Scientist: The target is holo-[acyl-carrier-protein] synthase from Lactobacillales.

Target sequence: MIIGLGSDIVEIGRIKQAVERNPRFVSKVLTADELSVYETFSNDVRWYEYVAGRWAAKEAFSKAYGTGISSHLHFHDIEVANDDQGKPYIRSSKLTDQVHLTISHTAHYATATVIIEAL

Starting binder: NPDDEGIIERAYAFLQSPRFGFALSFLVDLAADEPLSEDEVDARKEEFAELIQAGVDAASEAGASTEDELEAHVAKPLGSPDLALVFFIMHLS

Modelled complex:
């Protein structure tokens, strides 16, 4: 049974501004494991695209969970990883329900959709 | 009146939504130089919520009609145009 649905779209240019104007932005959005992946990229197009995609996924998740799990949900509570085929998925020790994720982008936008299913 | 909400109406709706708490948590994390306790996080969220409310109220009184105008009014009480930018990225999505 679907218990939550959320989507988000963000301008990559706005994320770039946030990264440039807030020195701690990336480390506050990304978990340690996500940050490790971010630090492997060698060009800024991939930097901002990656951060924007993770941002959109985490915002979509927060919308899908609604009044959610806790008054203390944080970006670091939500982690996006990739499986063996490169497909993104959400993992967290705070989630027991099944979470479905898709992320897409253009040159200018990143978008994500999250569906939460009760087990 | 029923077809489209203005930017002020959307801002007030966001402030009343559960997503505002998620946004406040992120702003507190971003603004803090050091880790905060749960009680300190809660106190800072309340502080930021009041400042953002004051900014939206000022924008409403001024007749702000663009996102840039609203953002500028919120940046004043926050004392940070950089935090206001982040808030508006969350608000607009």
């Amino acid at each position: 049974m679907i218990i939550g649905l959320g989507s988000d779209i963000v301008e990559i240019g706005r994320i770039k501004q946030a990264v440039e104007r807030n020195p701690r932005f990336v480390s506050k959005v990304l978990t340690a494991d996500e940050l490790s992946v971010y630090e492997t990229f060698s060009n800024d197009v991939r930097w901002y695209e990656y951060v924007a995609g993770r941002w959109a996924a985490k915002e979509a998740f927060s919308k899908a969970y609604g009044t959610g799990i806790s008054s203390h949900l944080h970006f670091h509570d939500i982690e996006v990883a990739n499986d063996d085929q490169g497909k993104p998925y959400i993992r967290s020790s705070k989630l027991t329900d099944q979470v479905h994720l898709t992320i897409s982008h253009t040159a200018h936008y990143a978008t994500a959709t999250v569906i939460i299913e009760a087990l | 009146n029923p077809d489209d909400e203005g930017i002020i109406e959307r801002a007030y709706a966001f402030l009343q939504s559960p997503r505002f708490g998620f946004a406040l948590s992120f702003l507190v994390d971003l603004a803090a130089d050091e880790p905060l306790s749960e009680d300190e996080v809660d106190a800072r969220k309340e502080e930021f919520a009041e400042l953002i409310q004051a900014g939206v109220d000022a924008a409403s009184e001024a007749g702000a009609s663009t996102e840039d105008e609203l953002e500028a009014h919120v940046a004043k009480p926050l004392g940070s145009p950089d935090l206001a930018l982040v808030f508006f990225i969350m608000h607009l999505s």

Colleague: All structures and outcomes here are computed predictions, so real binding may differ.

Scientist: Does Ser25Asn give the binder better affinity than it starts with?

Colleague: Yes, predicted affinity improves, making this the parent for subsequent swaps. Serine rests against target His74. Asparagine keeps that contact and hydrogen-bonds to the backbone of target Ser71 and Leu73, probably because its amide reaches farther.

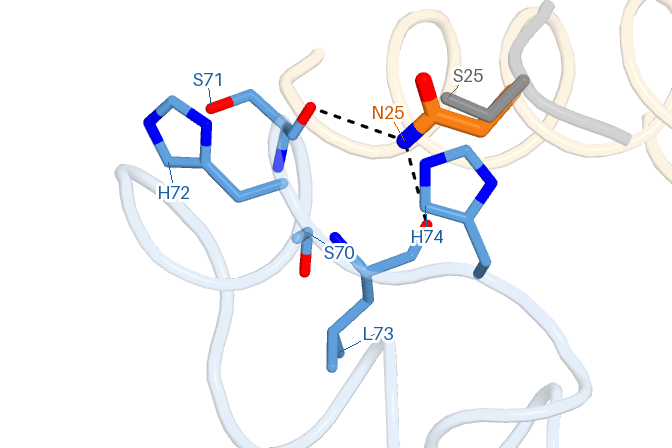
Ser25Asn beside target Ser71, Leu73 and His74, with the old side chain gray, the new one orange and target residues blue. The close-ups each come from a single predicted structure, whose polar contacts are dashed; the text goes by what most predictions agree on, which may be fewer bonds.

Scientist: Should Leu30Asn + Ala31Glu + Ala32Leu bind worse than the parent?

Colleague: Yes, far worse in the prediction, so the parent stays. Binder Leu30 lies against target Asn22, Arg24, Phe25 and Lys28. Losing that hydrophobic side chain may hurt, but the variant cannot be placed reliably, so its contacts are unknown.

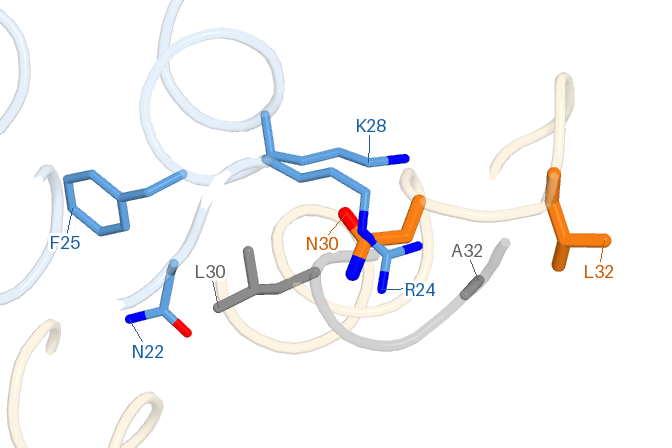
Leu30Asn + Ala32Leu overlaid on the parent's pose, near target Asn22, Arg24, Phe25 and Lys28.

Scientist: Does Phe88Val + Met90His tend to improve or spoil binding?

Colleague: It improves predicted binding, and both swaps carry forward. Like methionine, binder His90 sits against target Trp55 and Phe75, but it adds a hydrogen bond to Glu59. Binder Val88 grazes target Arg14, whereas phenylalanine has no stable contact. Either swap could be responsible.

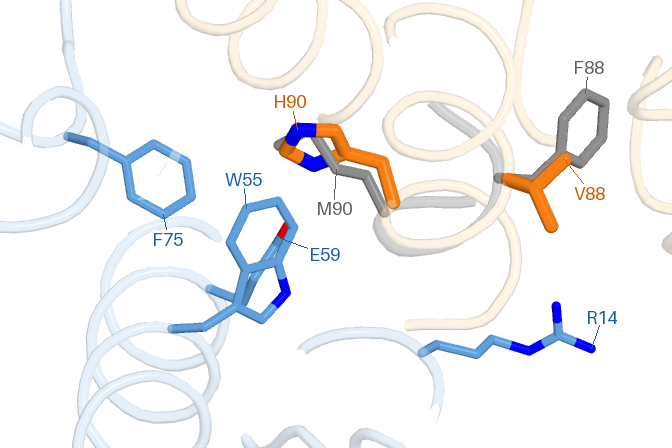
Phe88Val + Met90His with target Arg14, Trp55, Glu59 and Phe75.

Scientist: True or false: Phe22Val + Ala31Gln + Lys45Thr strengthens binding.

Colleague: False; modelled binding weakens. Binder Phe22, on helix 2, nestles among target Lys58, Glu59, Ser62, Leu73, His74, Phe75 and Ile78. Valine reaches only Ser62, Leu73 and Phe75, probably underfilling the pocket. Binder Thr45 also loses lysine's hydrogen bond to the target's Ser71 backbone.

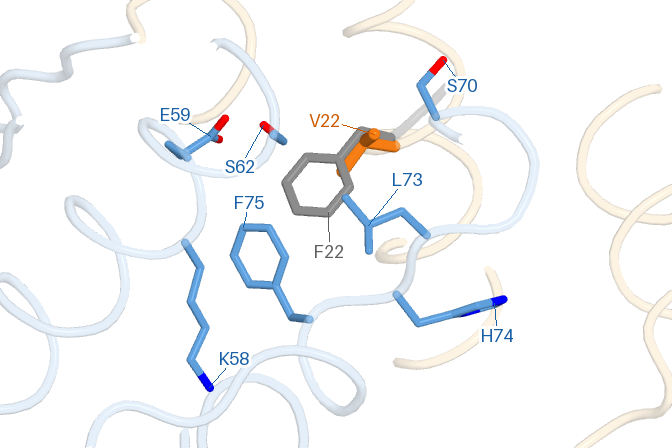
Phe22Val among target Ser62, Leu73 and Phe75.

Scientist: Does Asp29Gln + Glu67Asp + Ser93Arg give better affinity?

Colleague: No, predicted affinity is much poorer. The hydrogen bonds from binder Asp29 to target His74 and from binder Ser93 to target Asp8 disappear. Arginine's contacts with target Ile9 and Lys63 apparently don't compensate.

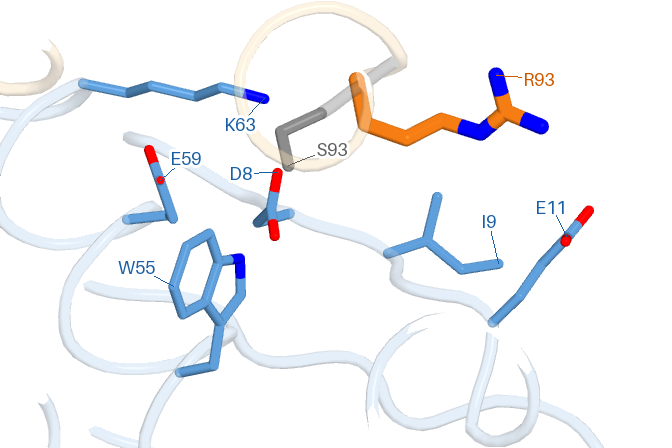
Ser93Arg near target Asp8, Ile9 and Lys63.

Scientist: Should we expect Arg19Glu + Phe26Ile + Val86Trp to bind worse?

Colleague: Yes, it is expected to be far worse. Binder Phe26 spans target Phe25, Lys28, Val29, Trp55 and Phe75, while isoleucine retains only Phe75. That loss may outweigh removing a positive charge near target Lys63 and extending binder position 86 to target Val29 and Trp55.

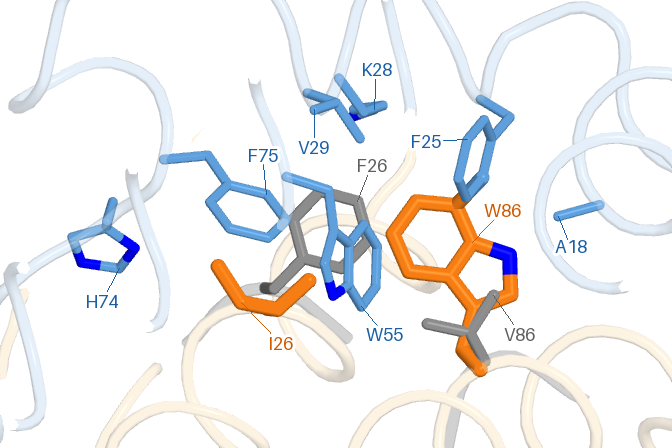
Phe26Ile + Val86Trp with target Phe25, Val29, Trp55 and Phe75.

Scientist: Does Leu85His improve binding or spoil it?

Colleague: It spoils predicted binding in this parent. Leucine, on helix 5, covers target Gln17, Ala18 and Arg21; histidine here keeps only Arg21. Binder Val86 and Ile89 also lose aromatic contacts, and His90 loses its bond to target Glu59, suggesting the helix sits less snugly.

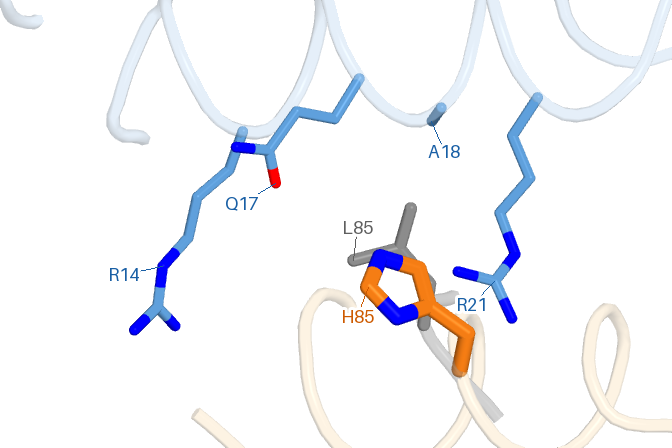
Leu85His beside target Gln17, Ala18 and Arg21.

Scientist: True or false: Glu67Asp + Asp82Ser + Ser93Ala strengthens binding.

Colleague: False; computed binding gets weaker. Binder Asp67 gains a salt bridge to target Arg14, and binder Ser82 a hydrogen bond to target Asn22. However, alanine lacks serine's hydroxyl and loses the bond to target Asp8, which may contribute.

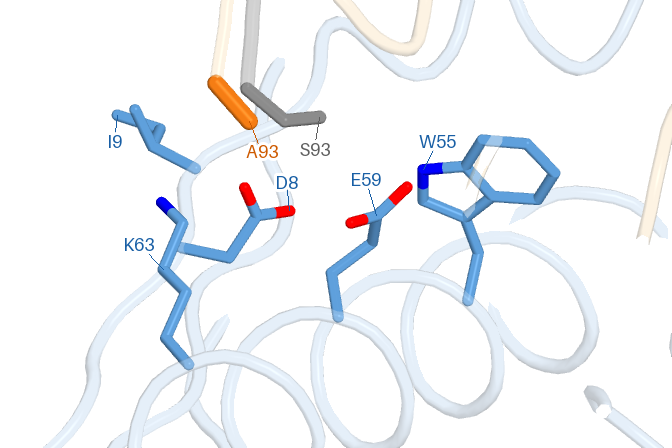
Ser93Ala near target Asp8 and Lys63.

Scientist: Does Phe26Ile + Ala31Trp + His90Arg raise affinity?

Colleague: No, predicted affinity falls sharply. Isoleucine again gives up most of phenylalanine's contacts, and tryptophan finds no lasting partner. Binder Arg90 forms a salt bridge with target Glu59, but leaves Trp55 and Phe75 and approaches the positive Lys63. Uncovering the aromatic patch is a plausible cause.

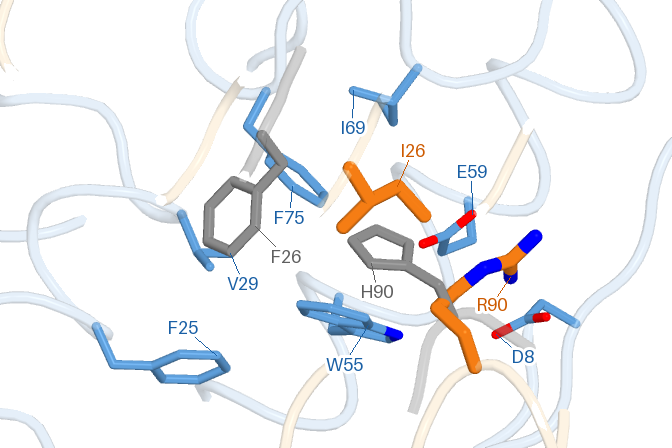
Phe26Ile + His90Arg with target Phe25, Trp55, Glu59 and Phe75.

Scientist: Should Glu38Tyr + Ser93His bind worse than the parent?

Colleague: Yes, it is predicted to. Binder position 38 goes from brushing target His72 to contacting His74 and hydrogen-bonding to Asp77. Meanwhile, binder position 93 trades its bond to target Asp8 for contacts with Ile9 and Lys63, possibly a poor exchange.

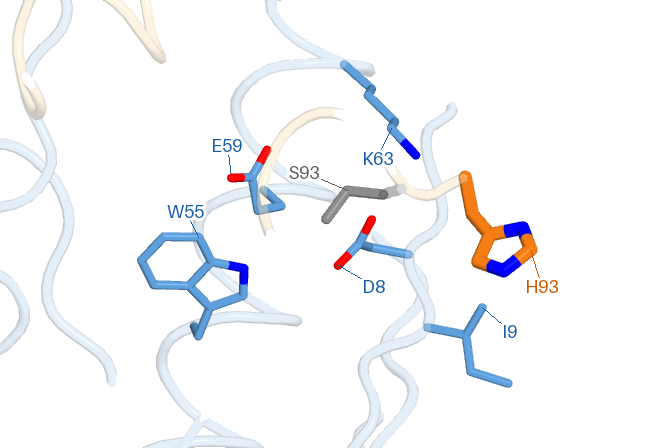
Ser93His near target Asp8, Ile9 and Lys63.

Scientist: Does Val88Gln + Ile89Phe tend to help or harm?

Colleague: It harms modelled binding. Phenylalanine keeps isoleucine's contacts with target Arg14 and Trp55 and adds Ala18, while binder positions 88 and 92 lose touch with target Arg14. These contacts don't clearly explain the decline.

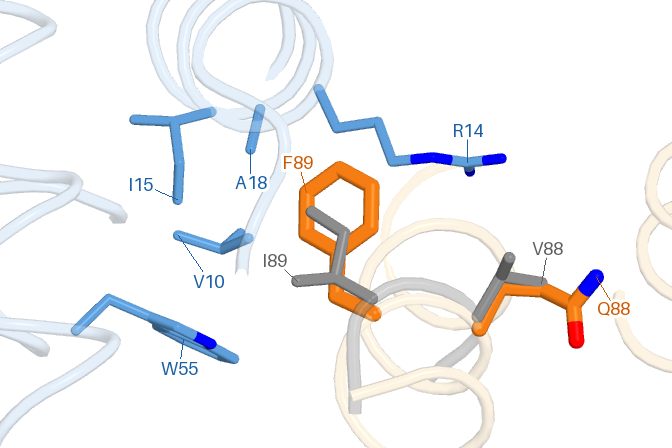
Val88Gln + Ile89Phe beside target Arg14, Ala18 and Trp55.

Scientist: True or false: Glu67Ala + Leu85His + His91Leu strengthens binding.

Colleague: True, predicted binding improves, and this becomes the parent. Binder His85 now lies against target Arg14, Gln17 and Ala18, hydrogen-bonding to Gln17 and the Arg14 backbone. Binder position 67 still only skims target Arg14, and position 91 still has no stable contact. Since Leu85His alone fares worse, its companions may help histidine settle differently.

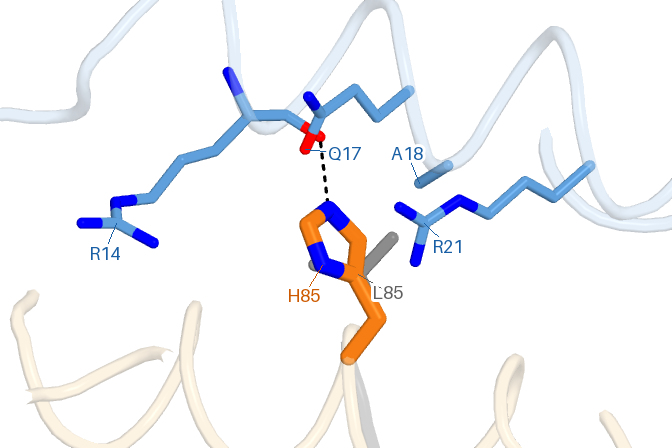
Leu85His with target Arg14, Gln17 and Ala18.

Scientist: Does Phe22Asn + Ala31His + Ser93His give better affinity than this new parent has?

Colleague: No, poorer predicted affinity. Small, polar asparagine only grazes target Ser62, leaving phenylalanine's pocket largely vacant. Binder position 93 also loses the hydrogen bond that serine now makes to target Trp55, so the cost may be shared.

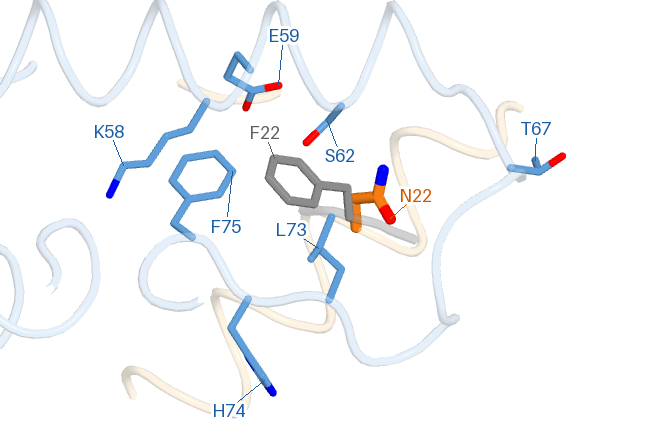
Phe22Asn among target Ser62, Leu73 and Phe75.

Scientist: Should Phe22Leu + Asp29Asn bind worse?

Colleague: Yes, modelled binding is worse. Leucine reaches only target Leu73 and Phe75, suggesting that hydrophobicity alone cannot replace the ring. Binder Asn29 also loses aspartate's hydrogen bond to target His74.

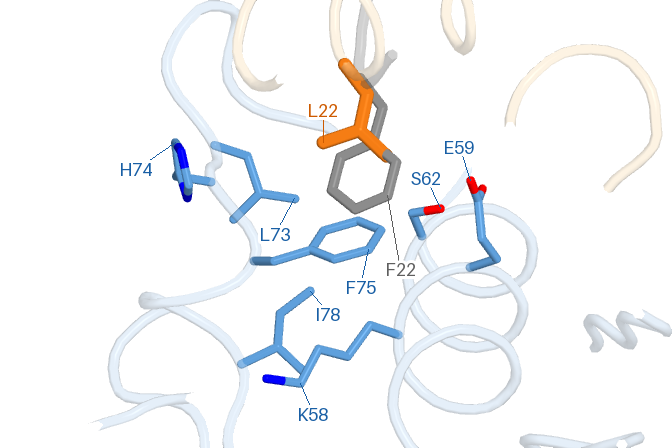
Phe22Leu among target Leu73, His74, Phe75 and Ile78.

Scientist: Does Thr66Ser + Pro81Glu + His90Phe improve or spoil binding?

Colleague: It seems to do neither in the prediction, so the parent stays. Binder positions 66 and 81 have no stable contacts before or after. Phenylalanine lacks histidine's hydrogen bond but rests against target Trp55, Glu59 and Phe75, so another ring may serve equally well.

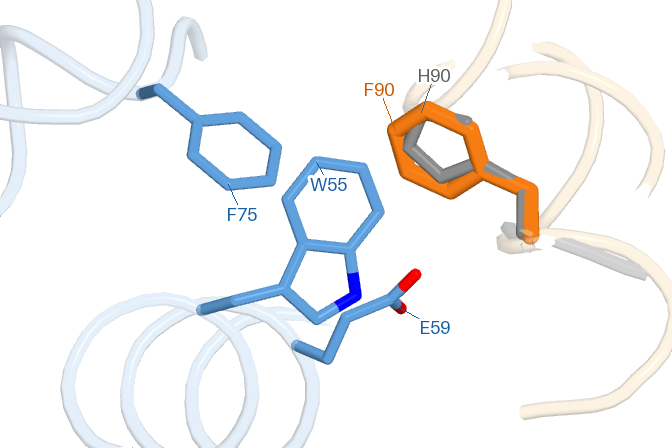
His90Phe beside target Trp55, Glu59 and Phe75.

Scientist: True or false: Phe22Ile + Asp42Thr + Ile89Trp strengthens binding.

Colleague: False; predicted binding is far weaker. Binder Ile22 retains only target Ser62, and binder Thr42 loses aspartate's hydrogen bond to target His72. Tryptophan adds contacts with target Val10 and Phe25, apparently too little to compensate.

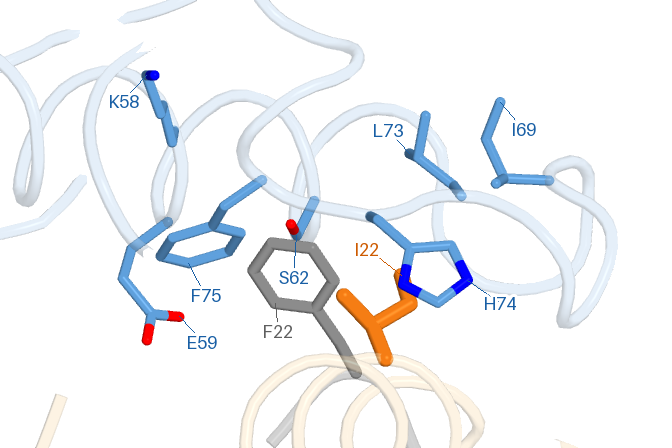
Phe22Ile among target Ser62, Leu73 and Phe75.

Scientist: Does Pro18Gln give better affinity?

Colleague: No, predicted affinity is about equal, and the parent stays. Proline, on helix 2, skims the target loop from Thr67 to Ile69. Glutamine meets Thr67 and Gly68 more fully, but that contact seems to add little.

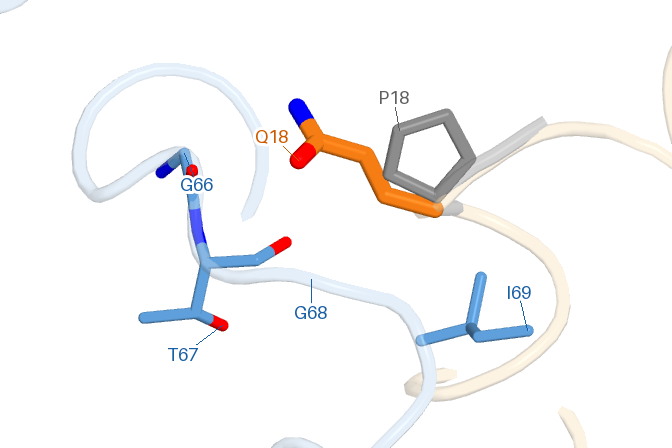
Pro18Gln beside target Thr67, Gly68 and Ile69.

Scientist: Which design comes out best?

Colleague: The one carrying Ser25Asn + Glu67Ala + Leu85His + Phe88Val + Met90His + His91Leu. It is predicted to bind far better than the start, with a confidently modelled interface.

Final binder: NPDDEGIIERAYAFLQSPRFGFALNFLVDLAADEPLSEDEVDARKEEFAELIQAGVDAASEAGASTADELEAHVAKPLGSPDLAHVFVIHLLS

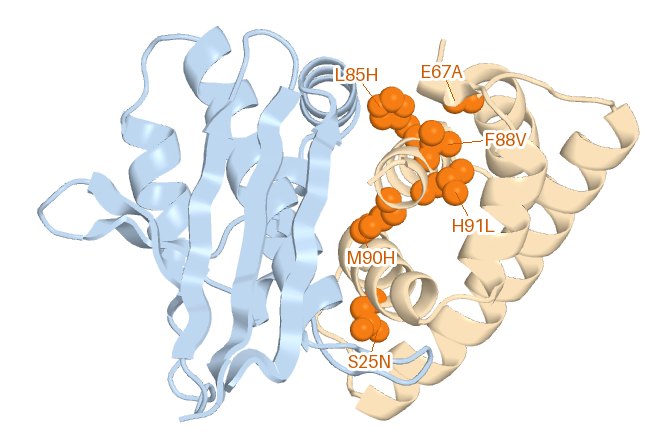
The final complex, with the target pale blue, the binder pale orange and side chains that differ from the start as orange spheres.

Scientist: So what does this target want from a binder?

Colleague: On binder helix 2, the predictions favor Phe22 filling the pocket around target Leu73 and Phe75, and Phe26 covering target Phe25, Trp55 and Phe75. Beside those rings, binder Asn25 bonds to the target's loop backbone, the only gain isolated to one swap, and binder Asp29 bonds to target His74.

On binder helix 5, they favor isoleucine at 89 and a ring, histidine or phenylalanine, at 90, followed by a small hydrogen-bonding serine at the terminal position 93. Binder His85 is favored only alongside Glu67Ala + His91Leu.

They argue against smaller side chains at binder positions 22 and 26, a polar replacement for Leu30, bulky rings at 89, arginine at 90 and replacing Ser93. Those warnings come from rounds with several swaps, so each remains an inference.